Mutating a minibinder against a pyridoxamine 5'-phosphate oxidase N-terminal domain-containing protein

Target sequence: MTQLRPAPPAPRSTTQRREHAQAQLRNRYELWLATGGVAGPHLIPVNYVWDGAQLIMATFEASPTVANLRVNAAARVAVGDHDDVTMIDGTVALVPVGELEPDLAEAFARVSHDPRVMPGLIYLRFRPRRAQVWNGFHEFTNRTVMRDGTWVH

Starting sequence of the 93-residue binder: MKIEIKMDGGKELTIEEAQKLVKEHKGERITLTIYLSDPNKKGKKIIQMSPNGINKRLLKDILEILKKAEDEKDPDKVYKIIMERVKEFFKDF

Backbone model:
Amino acid sequence: MTQLRPAPPAPRSTTQRREHAQAQLRNRYELWLATGGVAGPHLIPVNYVWDGAQLIMATFEASPTVANLRVNAAARVAVGDHDDVTMIDGTVALVPVGELEPDLAEAFARVSHDPRVMPGLIYLRFRPRRAQVWNGFHEFTNRTVMRDGTWVH
Amino acid sequence: MKIEIKMDGGKELTIEEAQKLVKEHKGERITLTIYLSDPNKKGKKIIQMSPNGINKRLLKDILEILKKAEDEKDPDKVYKIIMERVKEFFKDF
């Protein structure tokens, strides 16, 4: 039996994938945020800023996203495209307006809306725990680039 | 009512200039700040938003509301309409 297919490219190294994920986080302004609670899973696009260690997002305090996070702080974010996946599991702290570091609040306002001047909003502080990066099936093996909150080297 | 629109806290834009900027936006990191005030009252209502991603459609809607409301005297009425549109846009987020 003969089957023709292109040879897969070599997988990127863990270092290359880690650096790619960090570049994606720095250079984009929007991601998909998944939350879960008593009402089941919920998935929304949100703007964000990345400070090198955490994501800052914001949404309405009365939203289904915040309702989920009040009962289950676990969340997942997806950055990038179907063929260039960066997927991060983590936990979210709800931060009232006025309690977030001023430089982060300013950075968020420059890419999204500003909770400091628009009512009813709350910040979401996402702390990564596990990150997976792949750009095809040839990269499924060894896709974890962060484990237990620590980047894999 | 007085409507002021500033880009990045500095350059003032007309409503039409802001509409064009949002329509032609290609991912630049910019922020529009919209001030609604009554010259005879203290205080102003503020809407601050970047036209990035999903905010682009919302900001287009906000600017259209402002254009249709140019003759309105009461900034609190216009602000309420805008904020209801914002809440409706994000109601299932």

The site on this oxidase-domain protein included strand residues H42, I44 to N47 and F60, helical residues T65, E106 and A109 to V111, and loops around Y29 and from S112 to P119. The starting binder laid its fourth strand and the following loop along target V111 to M118. Its third helix rested on target F60, M118 and P119, and its C-terminus reached H42 to P45 and T65.

All structures and outcomes here were computed, and no affinity was measured. Each step mutated the baseline, meaning the best design up to that point, and was compared with it.

Step 1. I46T left predicted binding essentially unchanged. This position on the binder's fourth strand only grazed target V117, whether it held isoleucine or the smaller, more polar threonine. Binder S50 gained a hydrogen bond to the backbone of target R110, without evident benefit. The starting design remained the baseline.

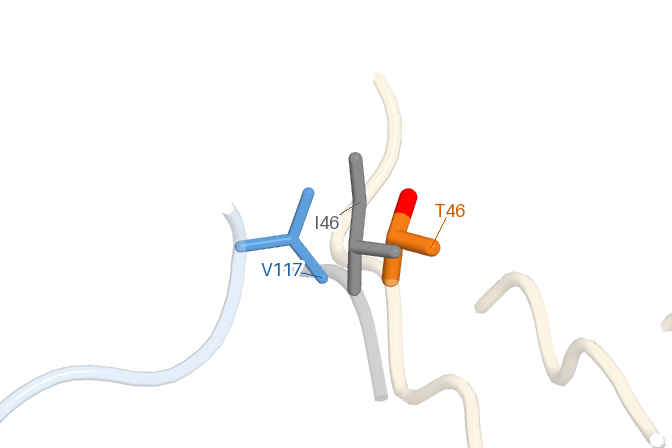
I46T beside target V117, with the old side chain in gray, the new one in orange and target residues in blue. In every panel, a dashed line is a polar contact in that particular model; the description keeps to bonds found in a majority of the models.

Step 2. M49R reduced predicted binding. The methionine, also on the fourth strand, had packed against target H113, and the arginine variant could not be placed on the target with confidence. A charged group is costly to bury, so this spot may have needed a nonpolar side chain. M49 was kept.

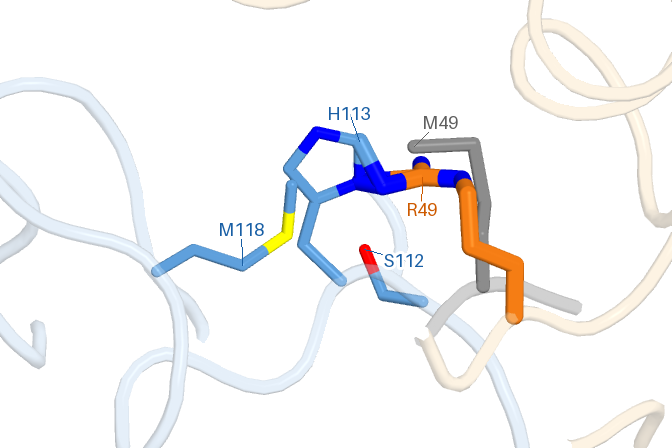
M49R with target S112, H113 and M118.

Step 3. With M83R+F90R, predicted binding was reduced. Both positions lay on the binder's third helix, where M83 had leaned on target M118 and P119, and F90 on target F60. No reliable complex emerged. Placing positive charges against these hydrophobic residues was a plausible cause, though neither mutation could be blamed individually. The baseline stood.

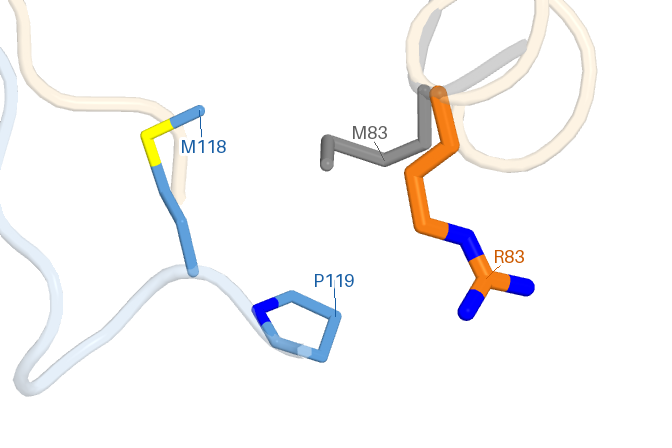
M83R near target M118 and P119, with the variant laid onto the earlier design's pose.

Step 4. N52L+F93Y greatly improved predicted binding. In the loop after the fourth strand, N52 had packed on target Y29 and hydrogen-bonded to the backbone of V111. Leucine packed against both, and its own backbone bonded to target N47. At the binder's C-terminus, tyrosine preserved the backbone bonds to target H42 and T65 and the packing on I44 and P45, while adding contact with V46 and a hydrogen bond to the P45 backbone. Binder R29 and Q48 also gained contacts. Fuller nonpolar packing may have explained the gain, but this step could not divide the credit. Both mutations entered the baseline.

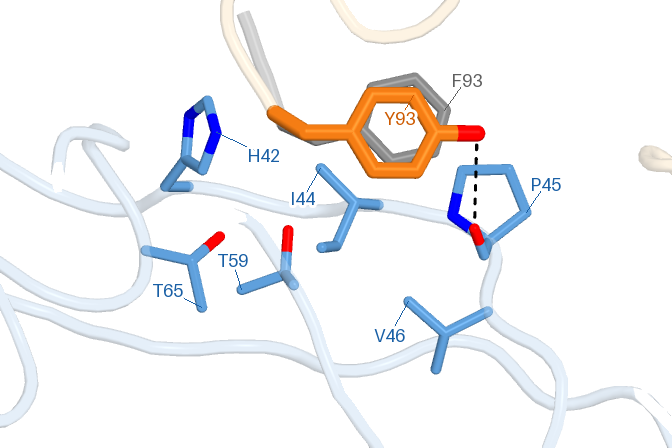
F93Y among target H42, I44, P45, V46, T59 and T65.

Step 5. Predicted binding was sharply reduced by I30L+G53A, a pair of loop mutations. Binder I30 had formed a backbone-to-backbone hydrogen bond with target R110, whereas leucine held no stable contact. Binder G53 had brushed target Y29, E30 and N47, and alanine brushed only the last two. The salt bridge from binder D8 to target R110 disappeared, as did bonds from binder R29 to target R26 and R110, although binder T31 gained one to the R110 backbone. Altered branching or lost glycine flexibility may have shifted the loops. Neither mutation was kept.

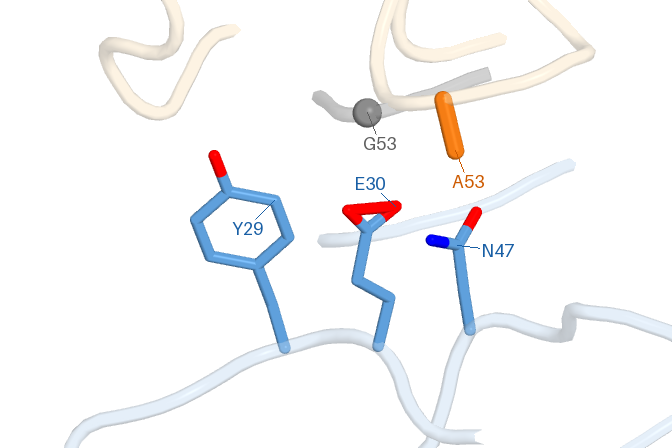
G53A near target Y29, E30 and N47.

Step 6. T31S+I54R improved predicted binding. In a binder loop, serine gave up the threonine's hydrogen bond to the backbone of target A109. On the second helix, I54 had by then been making only slight contact with the target. Arginine there formed a salt bridge with target E30, packed on P45 and hydrogen-bonded to its backbone. Elsewhere, binder Q48, M49 and Y93 lost contacts with target D114, M118 and P45, respectively. A long, basic side chain seemed suited to this partly acidic spot, but its effect was not isolated. The pair was carried forward.

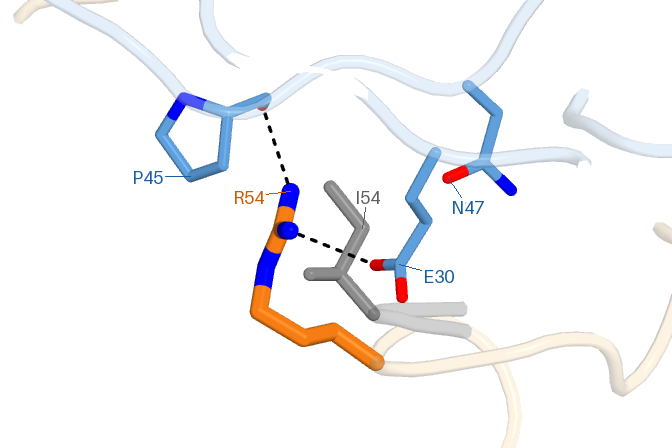
I54R with target E30, P45 and N47.

Step 7. R29D+F90Q caused a large reduction in predicted binding. From its loop, binder R29 had hydrogen-bonded to the backbones of target R26 and R28 and packed on V111, while binder F90 had lain against target F60 and H113. The variant had no dependable pose. Aspartate is short and cannot donate hydrogen bonds as arginine does, and glutamine lacks an aromatic face, so either loss could have mattered. The baseline was retained.

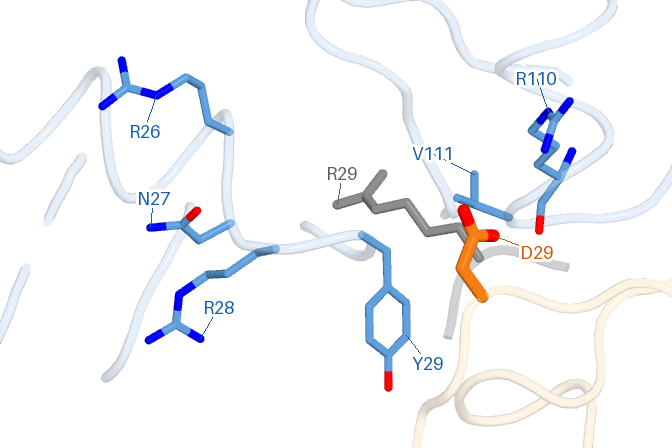
R29D beside target R26 to Y29, R110 and V111.

Step 8. After I46V, predicted binding was about the same. Valine on the binder's fourth strand packed on target V117, just as isoleucine did in this baseline. Together with step 1, this suggested a tolerant position, at least among beta-branched residues. I46 stayed.

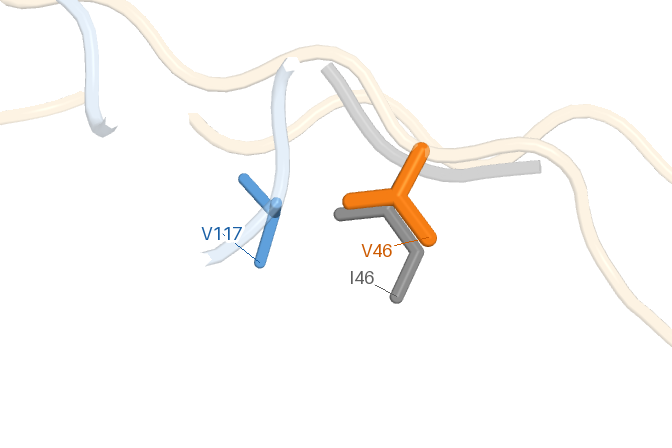
I46V next to target V117.

Step 9. S50L+F90W strongly reduced predicted binding. Binder S50, in the loop after the fourth strand, had fitted against target R110, V111 and S112, with hydrogen bonds to the backbones of R110 and S112. Binder F90 had packed on target F60 and H113. Both replacements were bulkier, and the model found no convincing placement for the variant. Crowding at either position, or loss of the serine hydroxyl, could have been responsible. Both mutations were discarded.

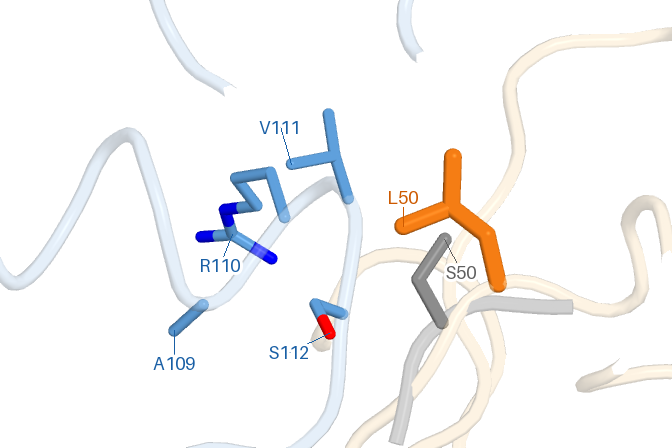
S50L against target A109, R110, V111 and S112.

Step 10. Q48R gave a large improvement in predicted binding. The glutamine, on the fourth strand, had packed on target D114 and paired with it backbone to backbone. Arginine kept those interactions and added salt bridges to target E106 and D114. It also approached target R110 and R116, but attraction to the acidic residues apparently outweighed that repulsion. Among smaller shifts, binder S31 bonded to the backbone of target A109 and binder F90 lost contact with target H113. Because it was made alone, Q48R could be credited with the gain, and it joined the baseline.

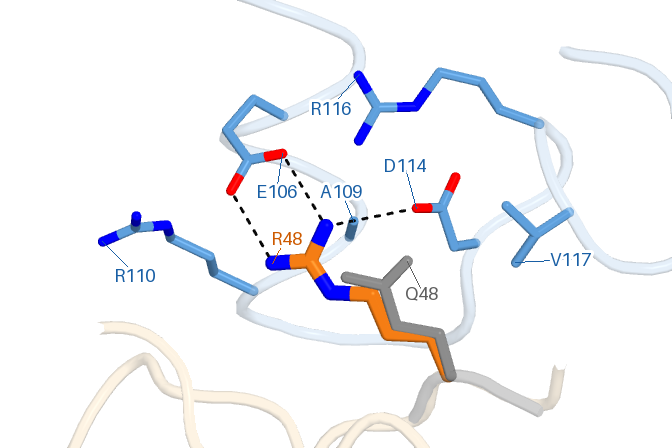
Q48R among target E106, A109, R110, D114, R116 and V117.

Step 11. V86I made no appreciable difference to predicted binding. Valine on the binder's third helix had touched target F60 and M118. Isoleucine touched only F60, and binder M83 also lost contact with M118. The extra carbon brought no apparent advantage, and V86 remained.

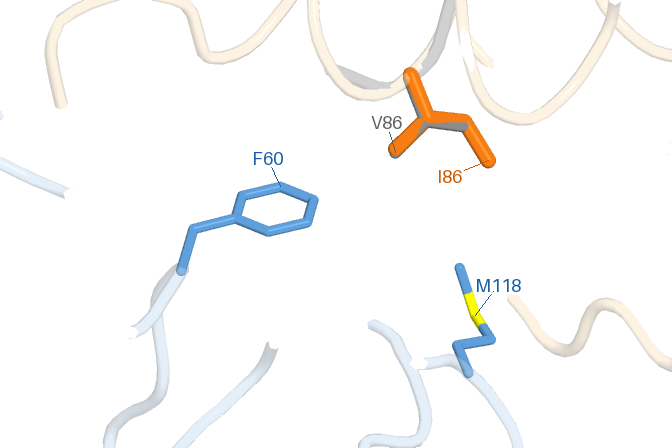
V86I with target F60 and M118.

Step 12. Predicted binding was effectively unchanged by the reversion Y93F. The binder's terminal residue lost contact with target V46 but kept its backbone bonds to H42 and T65 and its packing on I44 and P45. The hydroxyl therefore seemed dispensable, which pointed to N52L as the likelier source of the gain in step 4, although the baseline had changed since then. Y93 was left in place.

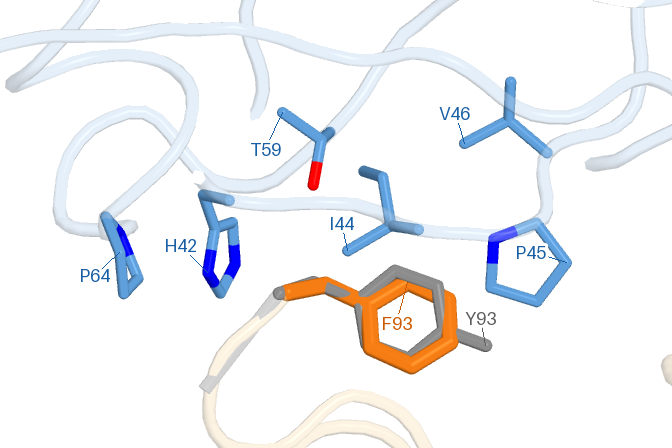
Y93F among target H42, I44, P45, V46, T59 and P64.

Step 13. R48A+L52Y reduced predicted binding. Alanine on the fourth strand retained the backbone bond and packing with target D114, but lost the salt bridges to E106 and D114. In the following loop, tyrosine reproduced leucine's contacts with target Y29, V111 and N47. Minor contacts came and went elsewhere. The missing charge was the more obvious explanation, although a contribution from L52Y could not be excluded. The baseline did not change.

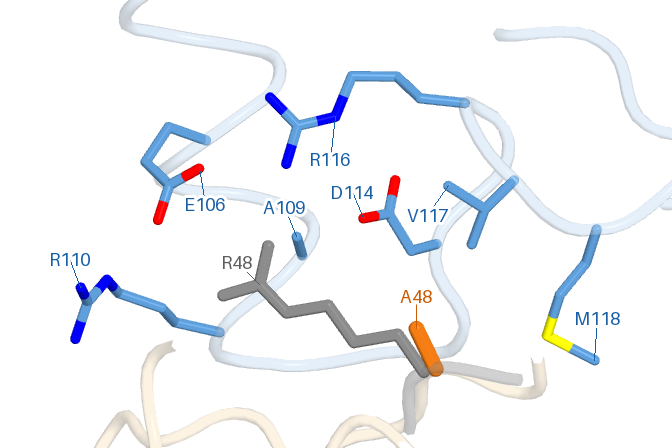
R48A with target E106, A109, R110, D114 and R116 to M118.

Step 14. R48N on its own reduced predicted binding severely. Asparagine still packed on target D114 and hydrogen-bonded to its backbone, but the salt bridges and the backbone-to-backbone pairing were gone. Binder V86 also lost contact with target M118. Arginine had now outperformed both neutral amides, which suggested that charge and reach mattered here. The disturbed backbone pairing might explain why this variant fell further than the one in step 13. R48 was kept.

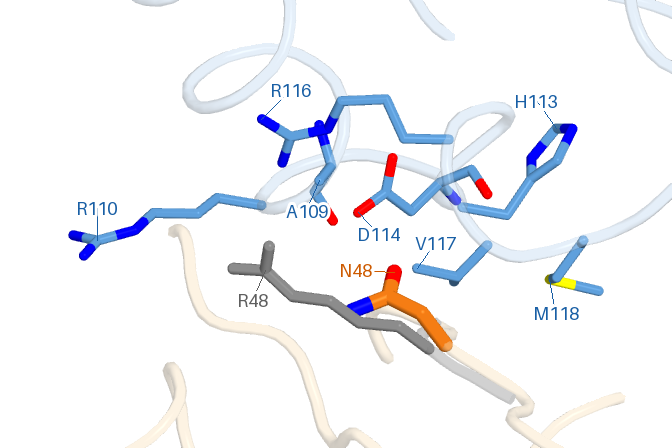
R48N with target A109, R110, H113, D114 and R116 to M118.

Step 15. For N55D+Y93K, predicted binding was reduced. On the binder's second helix, N55 had been only loosely in touch with the target, and aspartate gained hydrogen bonds to target S112 and H113. At the C-terminus, lysine kept the backbone bonds to target H42 and T65 and the packing on I44, but lost P45 and V46. Removing the aromatic ring, or partly burying a new charge, may have cost more than the added bonds returned. Neither mutation was adopted.

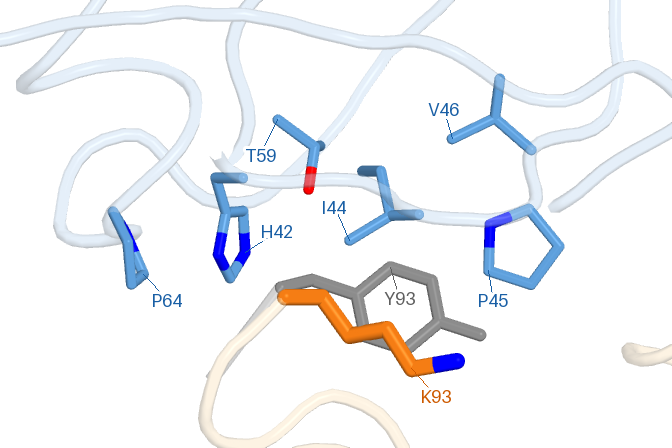
Y93K among target H42, I44, P45, V46, T59 and P64.

Step 16. R54K left predicted binding about where it was. In this baseline the arginine on the second helix packed on target P45, but no longer showed the E30 salt bridge of step 6. Lysine traded that packing for a hydrogen bond to target N47. Either long, basic residue seemed acceptable, and R54 stayed.

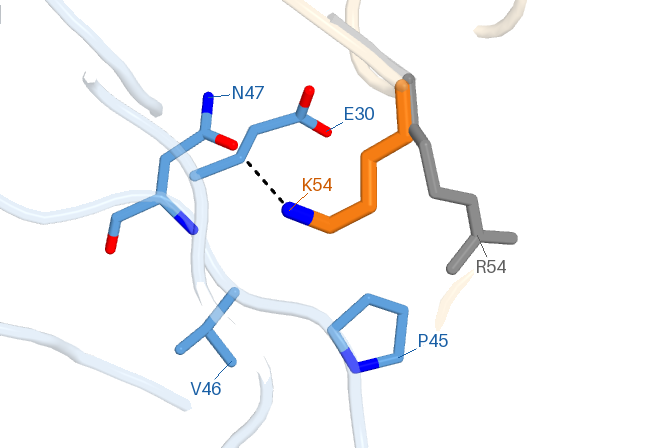
R54K near target E30, P45, V46 and N47.

The best design overall was the one reached in step 10, carrying T31S+Q48R+N52L+I54R+F93Y. Its modelled interface was confident, and its predicted binding was greatly improved over the start.

Final sequence: MKIEIKMDGGKELTIEEAQKLVKEHKGERISLTIYLSDPNKKGKKIIRMSPLGRNKRLLKDILEILKKAEDEKDPDKVYKIIMERVKEFFKDY

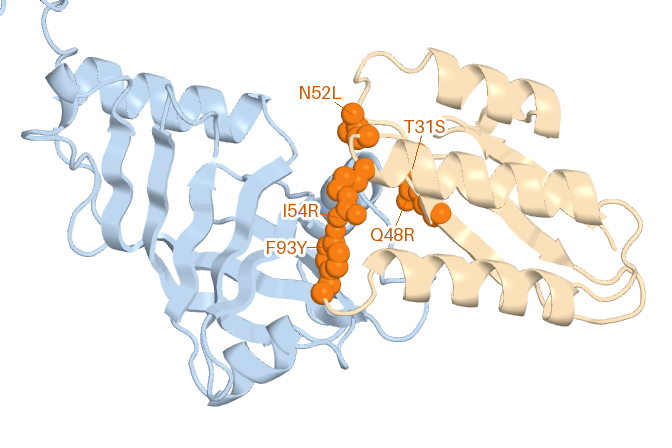
The whole final complex, with the target in pale blue, the binder in pale orange and side chains that differ from the start as orange spheres.

The predictions favored, most clearly, arginine at binder position 48, bridging target E106 and D114 while its backbone paired with D114. They also favored leucine at 52 against target Y29 and V111, an aromatic residue at 93 over target I44 and P45, and a long, basic residue at 54 near target P45, though the support for these came partly from paired mutations. The best design kept nonpolar binder residues M49, M83, V86 and F90, the last three covering target F60, M118 and P119. It also kept the small S50 against target R110 to S112, and the loop carrying R29 and I30 bonded to the target's backbone. Binder positions 46 and 86 tolerated the beta-branched alternatives tried. The predictions argued against a neutral residue at 48 and arginine at 49. With less certainty, because these came in pairs, they disfavored charge at 83 or 93, aspartate at 29 or 55, added bulk at 50 or 53, and replacement of I30 or F90.